The target is a DUF6301 family protein from Nocardia.

Target sequence: MSEWRSLTGPEIVDLATRLESLAWSWQMDDVSDLAAHFGWTVLRAKADWVMLDVGFGMASGSILGRDGRADTIELAVTDNTDGEARSGVLLRDTFAEMTAALRGALGEPTTLIPGEQPEVRWVGDDATLRLTCLSSAVHLSLVTNARIALDDESAALNEQDWA

Starting minibinder sequence: SEKKFSKEELLEMGRALLIVLKEKKDKKLYKELKKALKEKDFKKIEKIAKKFLKKFDDEDFDPSVLRNPEVRAIFFRFFYKYFN

This is the structural model for those sequences.
């Protein structure tokens, strides 16, 4: 019976603006300093991934990398839902509200991806800010453009016949 | 009492594991898990899920499965719950 929480409009704008302008090393060795700067708690750290609490529960955030280089910062910006049918409407409504707030603060998105997991992107020089409505939460992420390209290619290839 | 995985959580984990098993081309376990999900055989789903969660903390774990954010969100929640 807990209240379902999400970042407010001002809170998502503040977080997104800080991520969009983020100047950091993109080194996995520097994740603890990054987490301290944002007030995130490191729960587990491995060579290629770090699990964070970012304020939406244990394991609500992550930083991914490869060969010592980070490429993905991903943060839940809502509580997870409890799987009720009405939760999908709540998530999509929250995603729409957050998208509107971010559009006002950041300008028109570069890309809108419709579907069951709708996503909005603001592409920068080296990294893309991304808001995604997942099945159980809304996530805000900052992902290198090289990683975005790899992930998009992998998603396209996964639709090949595997039977 | 210790928190247990709800039926809804086990279904979430099972669906995430299907994605992983398809990526790894493990057709036998994929079909077995898909059947367990359809039949809502929660004991079998849980057994498979716990086996993969134990591998998740292993130094030999292949983190490529974490590149799917839906899978990662679910695995991270389950990992925290299983080890705490």
């Amino acid at each position: 019976m807990s209240e379902w929480r999400s970042l407010t409009g001002p809170e998502i704008v503040d977080l997104a603006t800080r991520l969009e302008s983020l100047a950091w090393s993109w080194q996995m060795d520097d994740v603890s300093d990054l987490a301290a700067h944002f007030g995130w708690t490191v729960l587990r750290a491995k060579a290629d991934w770090v699990m964070l609490d970012v304020g939406f529960g244990m394991a609500s955030g992550s930083i991914l990398g490869r060969d010592g280089r980070a490429d993905t910062i991903e943060l839940a910006v809502t509580d997870n839902t409890d799987g009720e049918a009405r939760s999908g409407v709540l998530l999509r409504d929250t995603f729409a509200e957050m998208t509107a707030a971010l559009r006002g603060a950041l300008g028109e998105p570069t890309t809108l991806i419709p579907g069951e997991q709708p996503e909005v992107r603001w592409v920068g020089d080296d990294a893309t800010l991304r808001l995604t409505c997942l099945s159980s939460a809304v996530h805000l992420s900052l992902v290198t453009n090289a990683r975005i390209a790899l992930d998009d290619e992998s998603a396209a290839l996964n639709e090949q016949d595997w039977a | 009492s210790e928190k247990k995985f709800s039926k809804e959580e086990l279904l979430e984990m099972g669906r995430a594991l299907l994605i992983v098993l398809k990526e790894k081309k493990d057709k036998k376990l994929y079909k077995e898990l898909k059947k367990a999900l359809k039949e809502k055989d929660f004991k079998k789903i849980e057994k498979i899920a716990k086996k993969f969660l134990k591998k998740f903390d292993d130094e030999d774990f292949d983190p490529s499965v974490l590149r799917n954010p839906e899978v990662r969100a679910i695995f991270f929640r389950f990992f925290y719950k299983y080890f705490n």

Every structure and every effect on binding described here is computed rather than measured.

The first candidate mutates the binder at Phe56→Ser and Ala73→Tyr. Phe56 rests against target Trp49, while Ala73 only grazes target His139. The pair is expected to help and becomes the reference, the design on which further mutations are made. Ser56 has no lasting contact, but Tyr73 reaches target Ala59 and Asn80, and filling that space probably outweighs the lost packing.

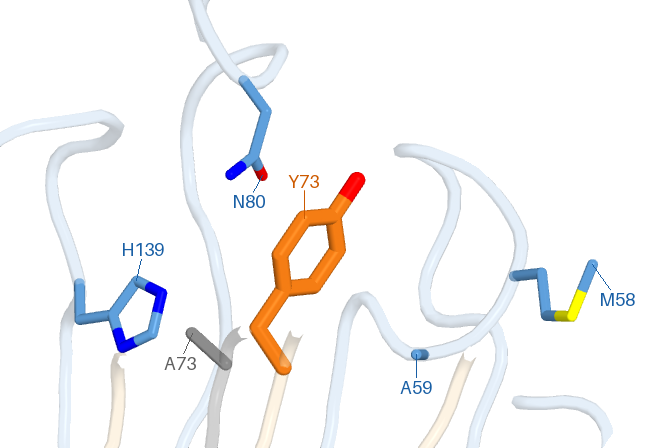
Ala73→Tyr with target Met58, Ala59, Asn80 and His139, showing the old side chain in gray, the new one in orange and target residues in blue. These views use one predicted model apiece and draw its polar contacts as dashes; the text follows the consensus of the predictions, so the two can differ.

Glu70→Ser, Arg72→His and Phe76→Trp all fall in the binder's fifth helix. Glu70 hydrogen-bonds to target Gln117 and Ser135, Arg72 pairs with target Glu74 and bonds to Ser62, and Phe76 lies on target Trp49, Met51 and Ala59. The predicted loss is large. No reliable pose emerges, so the cause is uncertain, though removing polar anchors while enlarging a packed ring could spoil the fit.

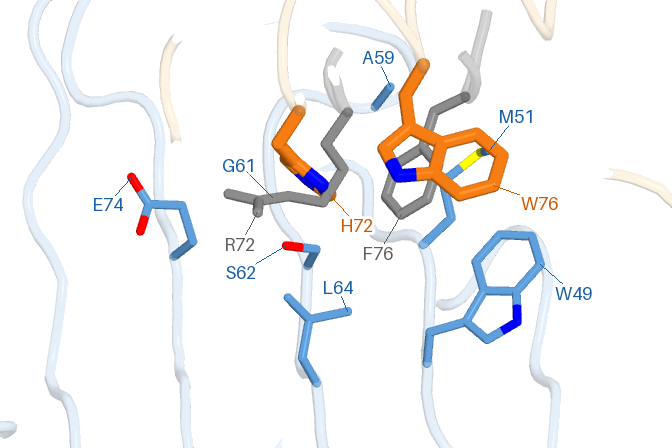
Phe76→Trp and Arg72→His, with target Trp49, Met51, Ser62 and Glu74.

Tyr80→Val replaces a ring that covers target Leu43, Met51 and Met58. This candidate is predicted to bind more weakly. Valine keeps both methionines but misses Leu43, suggesting that this hydrophobic patch needs a larger side chain.

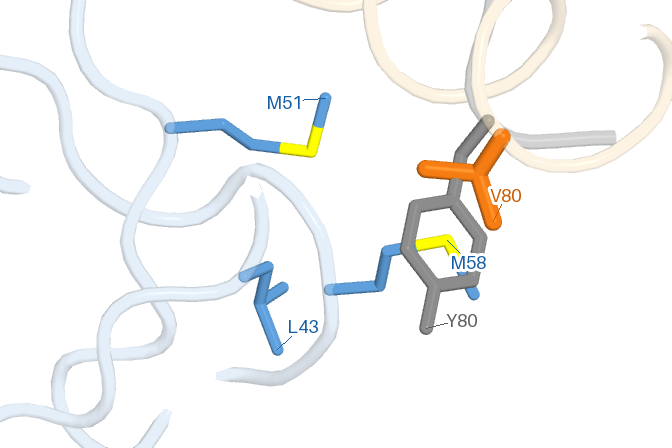
Tyr80→Val beside target Leu43, Met51 and Met58.

Next come Lys27→Ile, Arg67→Lys and Pro69→Tyr. In the reference, Lys27 has no stable partner, Pro69 touches target Leu134, and Arg67 forms a salt bridge to target Asp71 and hydrogen bonds to Thr72 and the Gly65 backbone. The candidate comes out far behind in the prediction. The binder shifts, with Lys67 moving to target Leu150 and Ser154 and Tyr69 bonding to target His139 and Ser141. Lysine may be unable to sustain arginine's network, or the tyrosine may displace the helix.

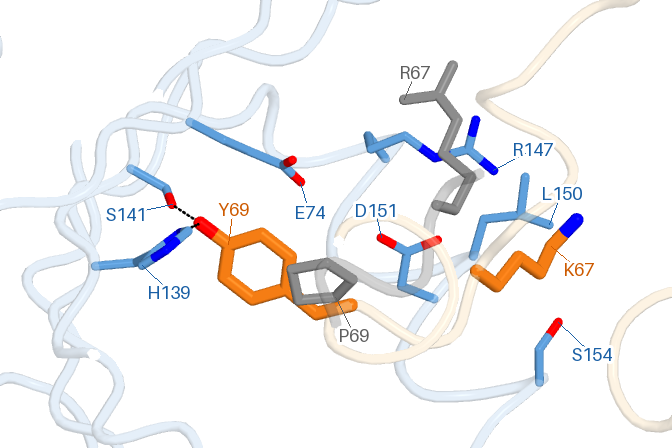
Arg67→Lys and Pro69→Tyr, with target His139, Ser141, Leu150 and Ser154.

Lys25→Gly and Asp57→Ser alter a loop residue with no regular contact and an aspartate that bridges target Arg44 and Lys46. Together they are expected to hurt badly. The binder cannot be placed with confidence. Losing the acid is a plausible cause, although glycine could also loosen the loop.

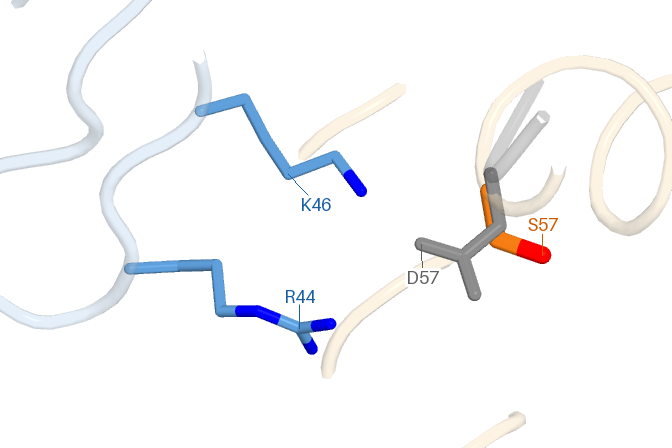
Asp57→Ser laid onto the reference pose, with target Arg44 and Lys46.

Asp57→Val changes the same acid, joined by Pro69→Lys, where proline meets target Leu134, and Phe83→Trp, where the ring brushes target Arg44. Predicted binding is much weaker. There is no trustworthy pose to inspect, but the missing aspartate is a suspect shared with the previous candidate.

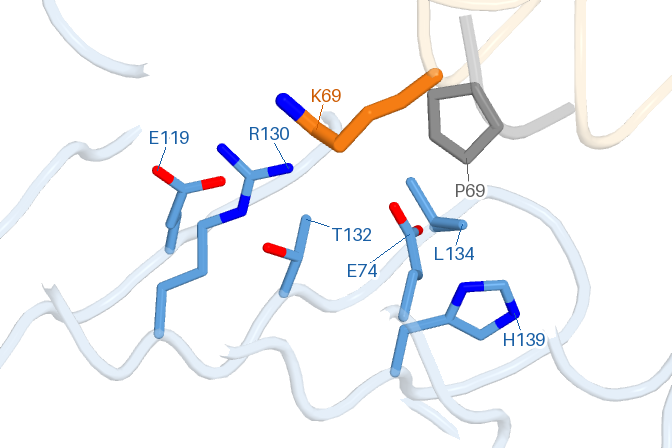
Pro69→Lys, with target Glu74, Arg130, Leu134 and His139.

Another candidate combines Ser64→Asp, Phe79→Tyr and Tyr80→Trp. Ser64 lacks a steady partner, Phe79 leans on target Arg44 and Trp49, and Tyr80 covers the target's Leu43 patch. The result is a predicted gain, and all three enter the reference. Asp64 pairs with target Arg66, Tyr79 adds a hydrogen bond to Arg44, and Trp80 spans target Leu43, Met51 and Met58. Adding polar bonds while keeping aromatic packing probably helps, though no single mutation can take the credit.

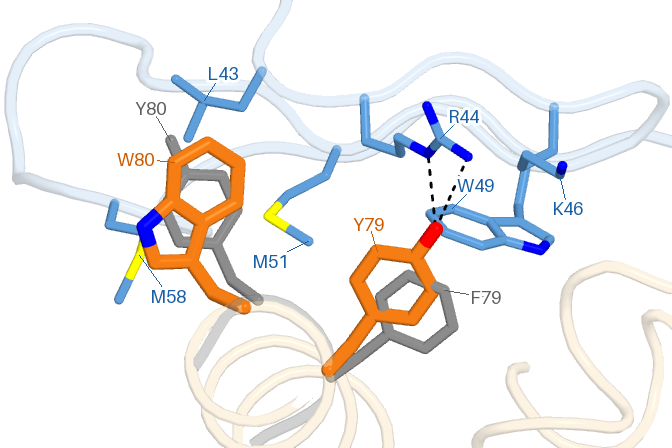
Phe79→Tyr and Tyr80→Trp, with target Leu43, Arg44, Trp49, Met51 and Met58.

Asp62→Lys, Tyr73→Arg and Arg77→Lys follow. Asp62 pairs with target Arg66, Tyr73 sits on target Ala59 and Asn80, and Arg77 skims target Met58. The prediction shows a large loss. Lys62 finds no partner, Arg73 retains only Asn80, and Lys77 stays marginal. Reversing the charge beside Arg66 and giving up the ring may both contribute.

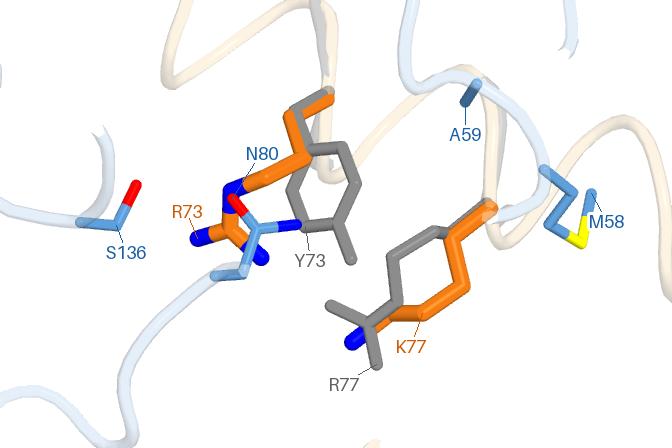
Tyr73→Arg and Arg77→Lys, with target Met58, Ala59 and Asn80.

Ser56→Met changes a residue that meets target Trp49 only through a backbone hydrogen bond. It comes out ahead in the prediction and is carried forward. Methionine preserves that bond and lays its side chain against the indole, so added hydrophobic contact is the likely reason. Binder Asp64 also gains a salt bridge to target Arg147.

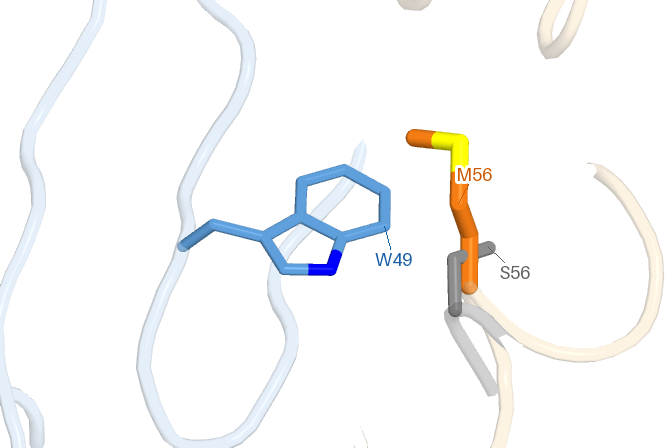
Ser56→Met beside target Trp49.

Met56→Leu and Asp57→Gln act on neighbors that hold target Trp49 and the target's Arg44 and Lys46, respectively. The combination is expected to hurt. Both new residues make only glancing contact, probably because branched leucine lacks methionine's reach and neutral glutamine cannot form salt bridges.

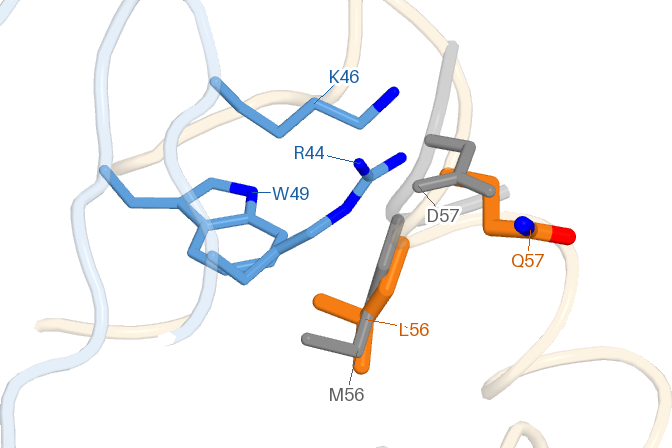
Asp57→Gln and Met56→Leu, with target Arg44, Lys46 and Trp49.

Pro63→Glu replaces a proline in the binder's fourth helix that nestles against target Asp48 and Arg66. Binding is predicted to weaken. Glu63 forms salt bridges to target Arg66 and Arg147, but binder Asp62 loses its own bridge to Arg66, and binder Leu66 leaves target Leu64. The new acid may simply compete with an existing one, at a cost in packing.

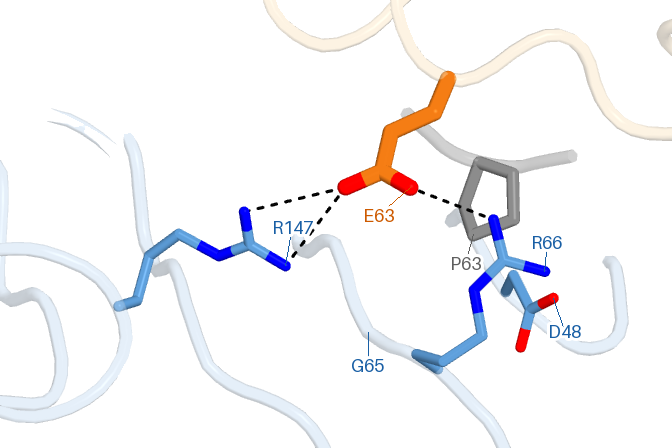
Pro63→Glu, with target Asp48, Arg66 and Arg147.

Pro63→Ala revisits that proline, alongside Lys25→Gly at the loop position with no steady contact. The prediction is essentially unchanged, and the reference stays. Ala63 fits against target Asp48 and Trp49, while Gly25 grazes target Trp162. Proline therefore seems dispensable, and the tolerated glycine points to Asp57→Ser as the cause of the earlier pair's loss.

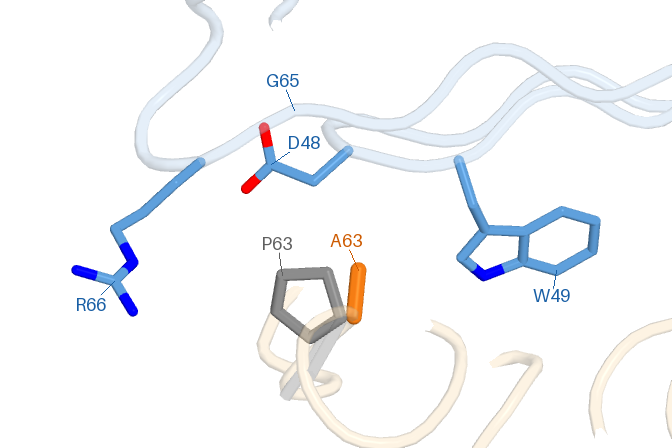
Pro63→Ala, with target Asp48, Trp49 and Arg66.

Lys27→Trp, in the binder's second helix, swaps out a lysine that lies along target Trp162 and bonds to the backbone of target Ala163. It comes out about level in the prediction and is not kept. Trp27 makes no lasting contact, and binder Tyr30 also lets go of Trp162, which suggests that the target's tail contributes little.

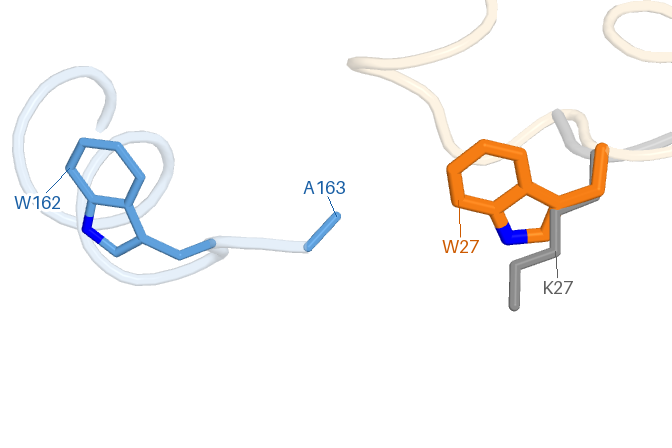
Lys27→Trp, with target Trp162 and Ala163.

Lys22→Met, Met56→Glu and Tyr79→Ile arrive together. Lys22 touches target Trp162, Met56 and Tyr79 both contact target Trp49, and Tyr79 also bonds to target Arg44. This candidate is predicted to bind far more weakly. All three positions keep their packing partners, but Ile79 cannot supply the hydrogen bond. That loss, or the cost of holding glutamate's charge against Trp49, may explain the drop.

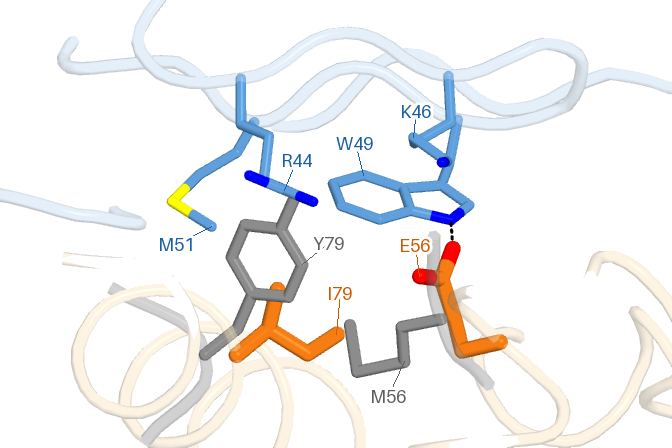
Tyr79→Ile and Met56→Glu, with target Arg44, Lys46, Trp49 and Met51.

Asp57→Tyr and Trp80→Leu exchange the acid facing target Arg44 and Lys46 and the ring on target Leu43 and Met58. A predicted loss follows. Tyr57 keeps only the backbone bond to Lys46, and Leu80 touches target Arg44, Met51 and Met58 but not Leu43. Both changes fit the earlier signs that charge matters at binder position 57 and size at 80.

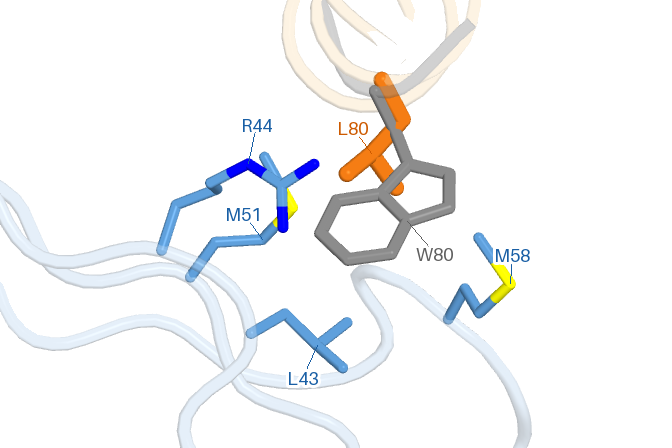
Trp80→Leu, with target Leu43, Arg44, Met51 and Met58.

Arg72→Ser and Phe76→Leu return to the fifth helix, where Arg72 engages target Ser62, Leu64 and Glu74, and Phe76 sits among target Trp49, Val50, Met51 and Ala59. The pair falls behind in the prediction. Ser72 loses all steady contact, whereas Leu76 gives up only Val50. The arginine looks like the greater loss, but the two are not tested separately.

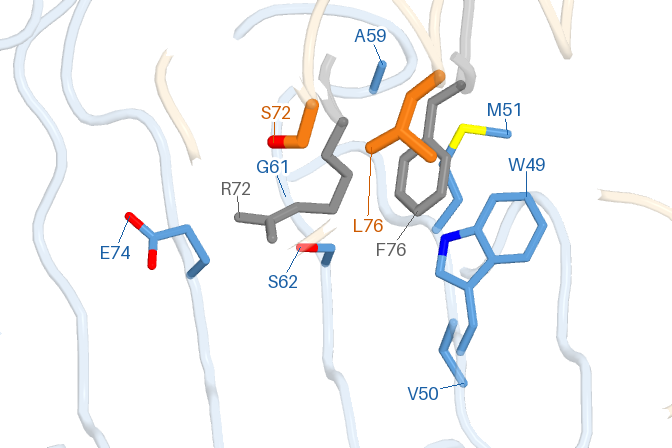
Phe76→Leu and Arg72→Ser, with target Trp49, Val50, Met51, Ser62 and Glu74.

Tyr73→Ser changes only the residue lying on target Ala59 and Asn80. It is expected to hurt. Serine scarcely reaches Ala59 and misses Asn80, supporting the idea that the tyrosine ring usefully fills this space.

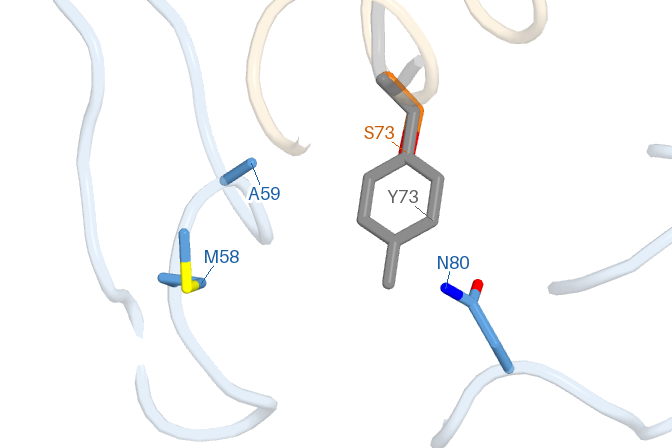
Tyr73→Ser, with target Met58, Ala59 and Asn80.

The best design overall is the reference established by Ser56→Met. Relative to the start, it carries Phe56→Met, Ser64→Asp, Ala73→Tyr, Phe79→Tyr and Tyr80→Trp, and it is predicted to bind much more tightly.

Final sequence: SEKKFSKEELLEMGRALLIVLKEKKDKKLYKELKKALKEKDFKKIEKIAKKFLKKMDDEDFDPDVLRNPEVRYIFFRFYWKYFN

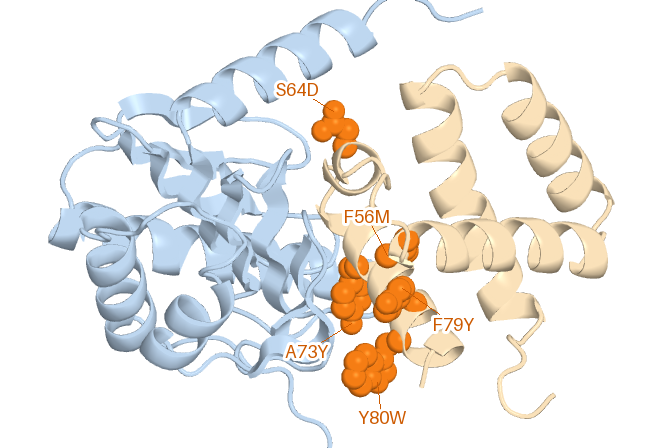
The whole final complex, with the target in pale blue, the binder in pale orange and side chains that differ from the start as orange spheres.

The predictions favor a binder that covers the target's hydrophobic surface around Leu43, Trp49, Met51, Met58 and Ala59 with large side chains. Single mutations support methionine over serine at binder position 56, tyrosine over serine at 73, and an aromatic ring over valine at 80. Support for binder Phe76, Tyr79 and Trp80 comes only from combined mutations.

Around that surface, the predictions favor matched charges, again on combined evidence: binder Asp57 against target Arg44 and Lys46, binder Asp62 and Asp64 against target Arg66, and binder Arg67 and Arg72 against target Asp71 and Glu74, respectively. Binder positions 25 and 27 appear tolerant, and 63 accepts proline or alanine. The changes to avoid in the binder are removing Asp57, shrinking the aromatic side chains, putting a positive charge at 62, and adding glutamate at 63, where new salt bridges still come with weaker predicted binding.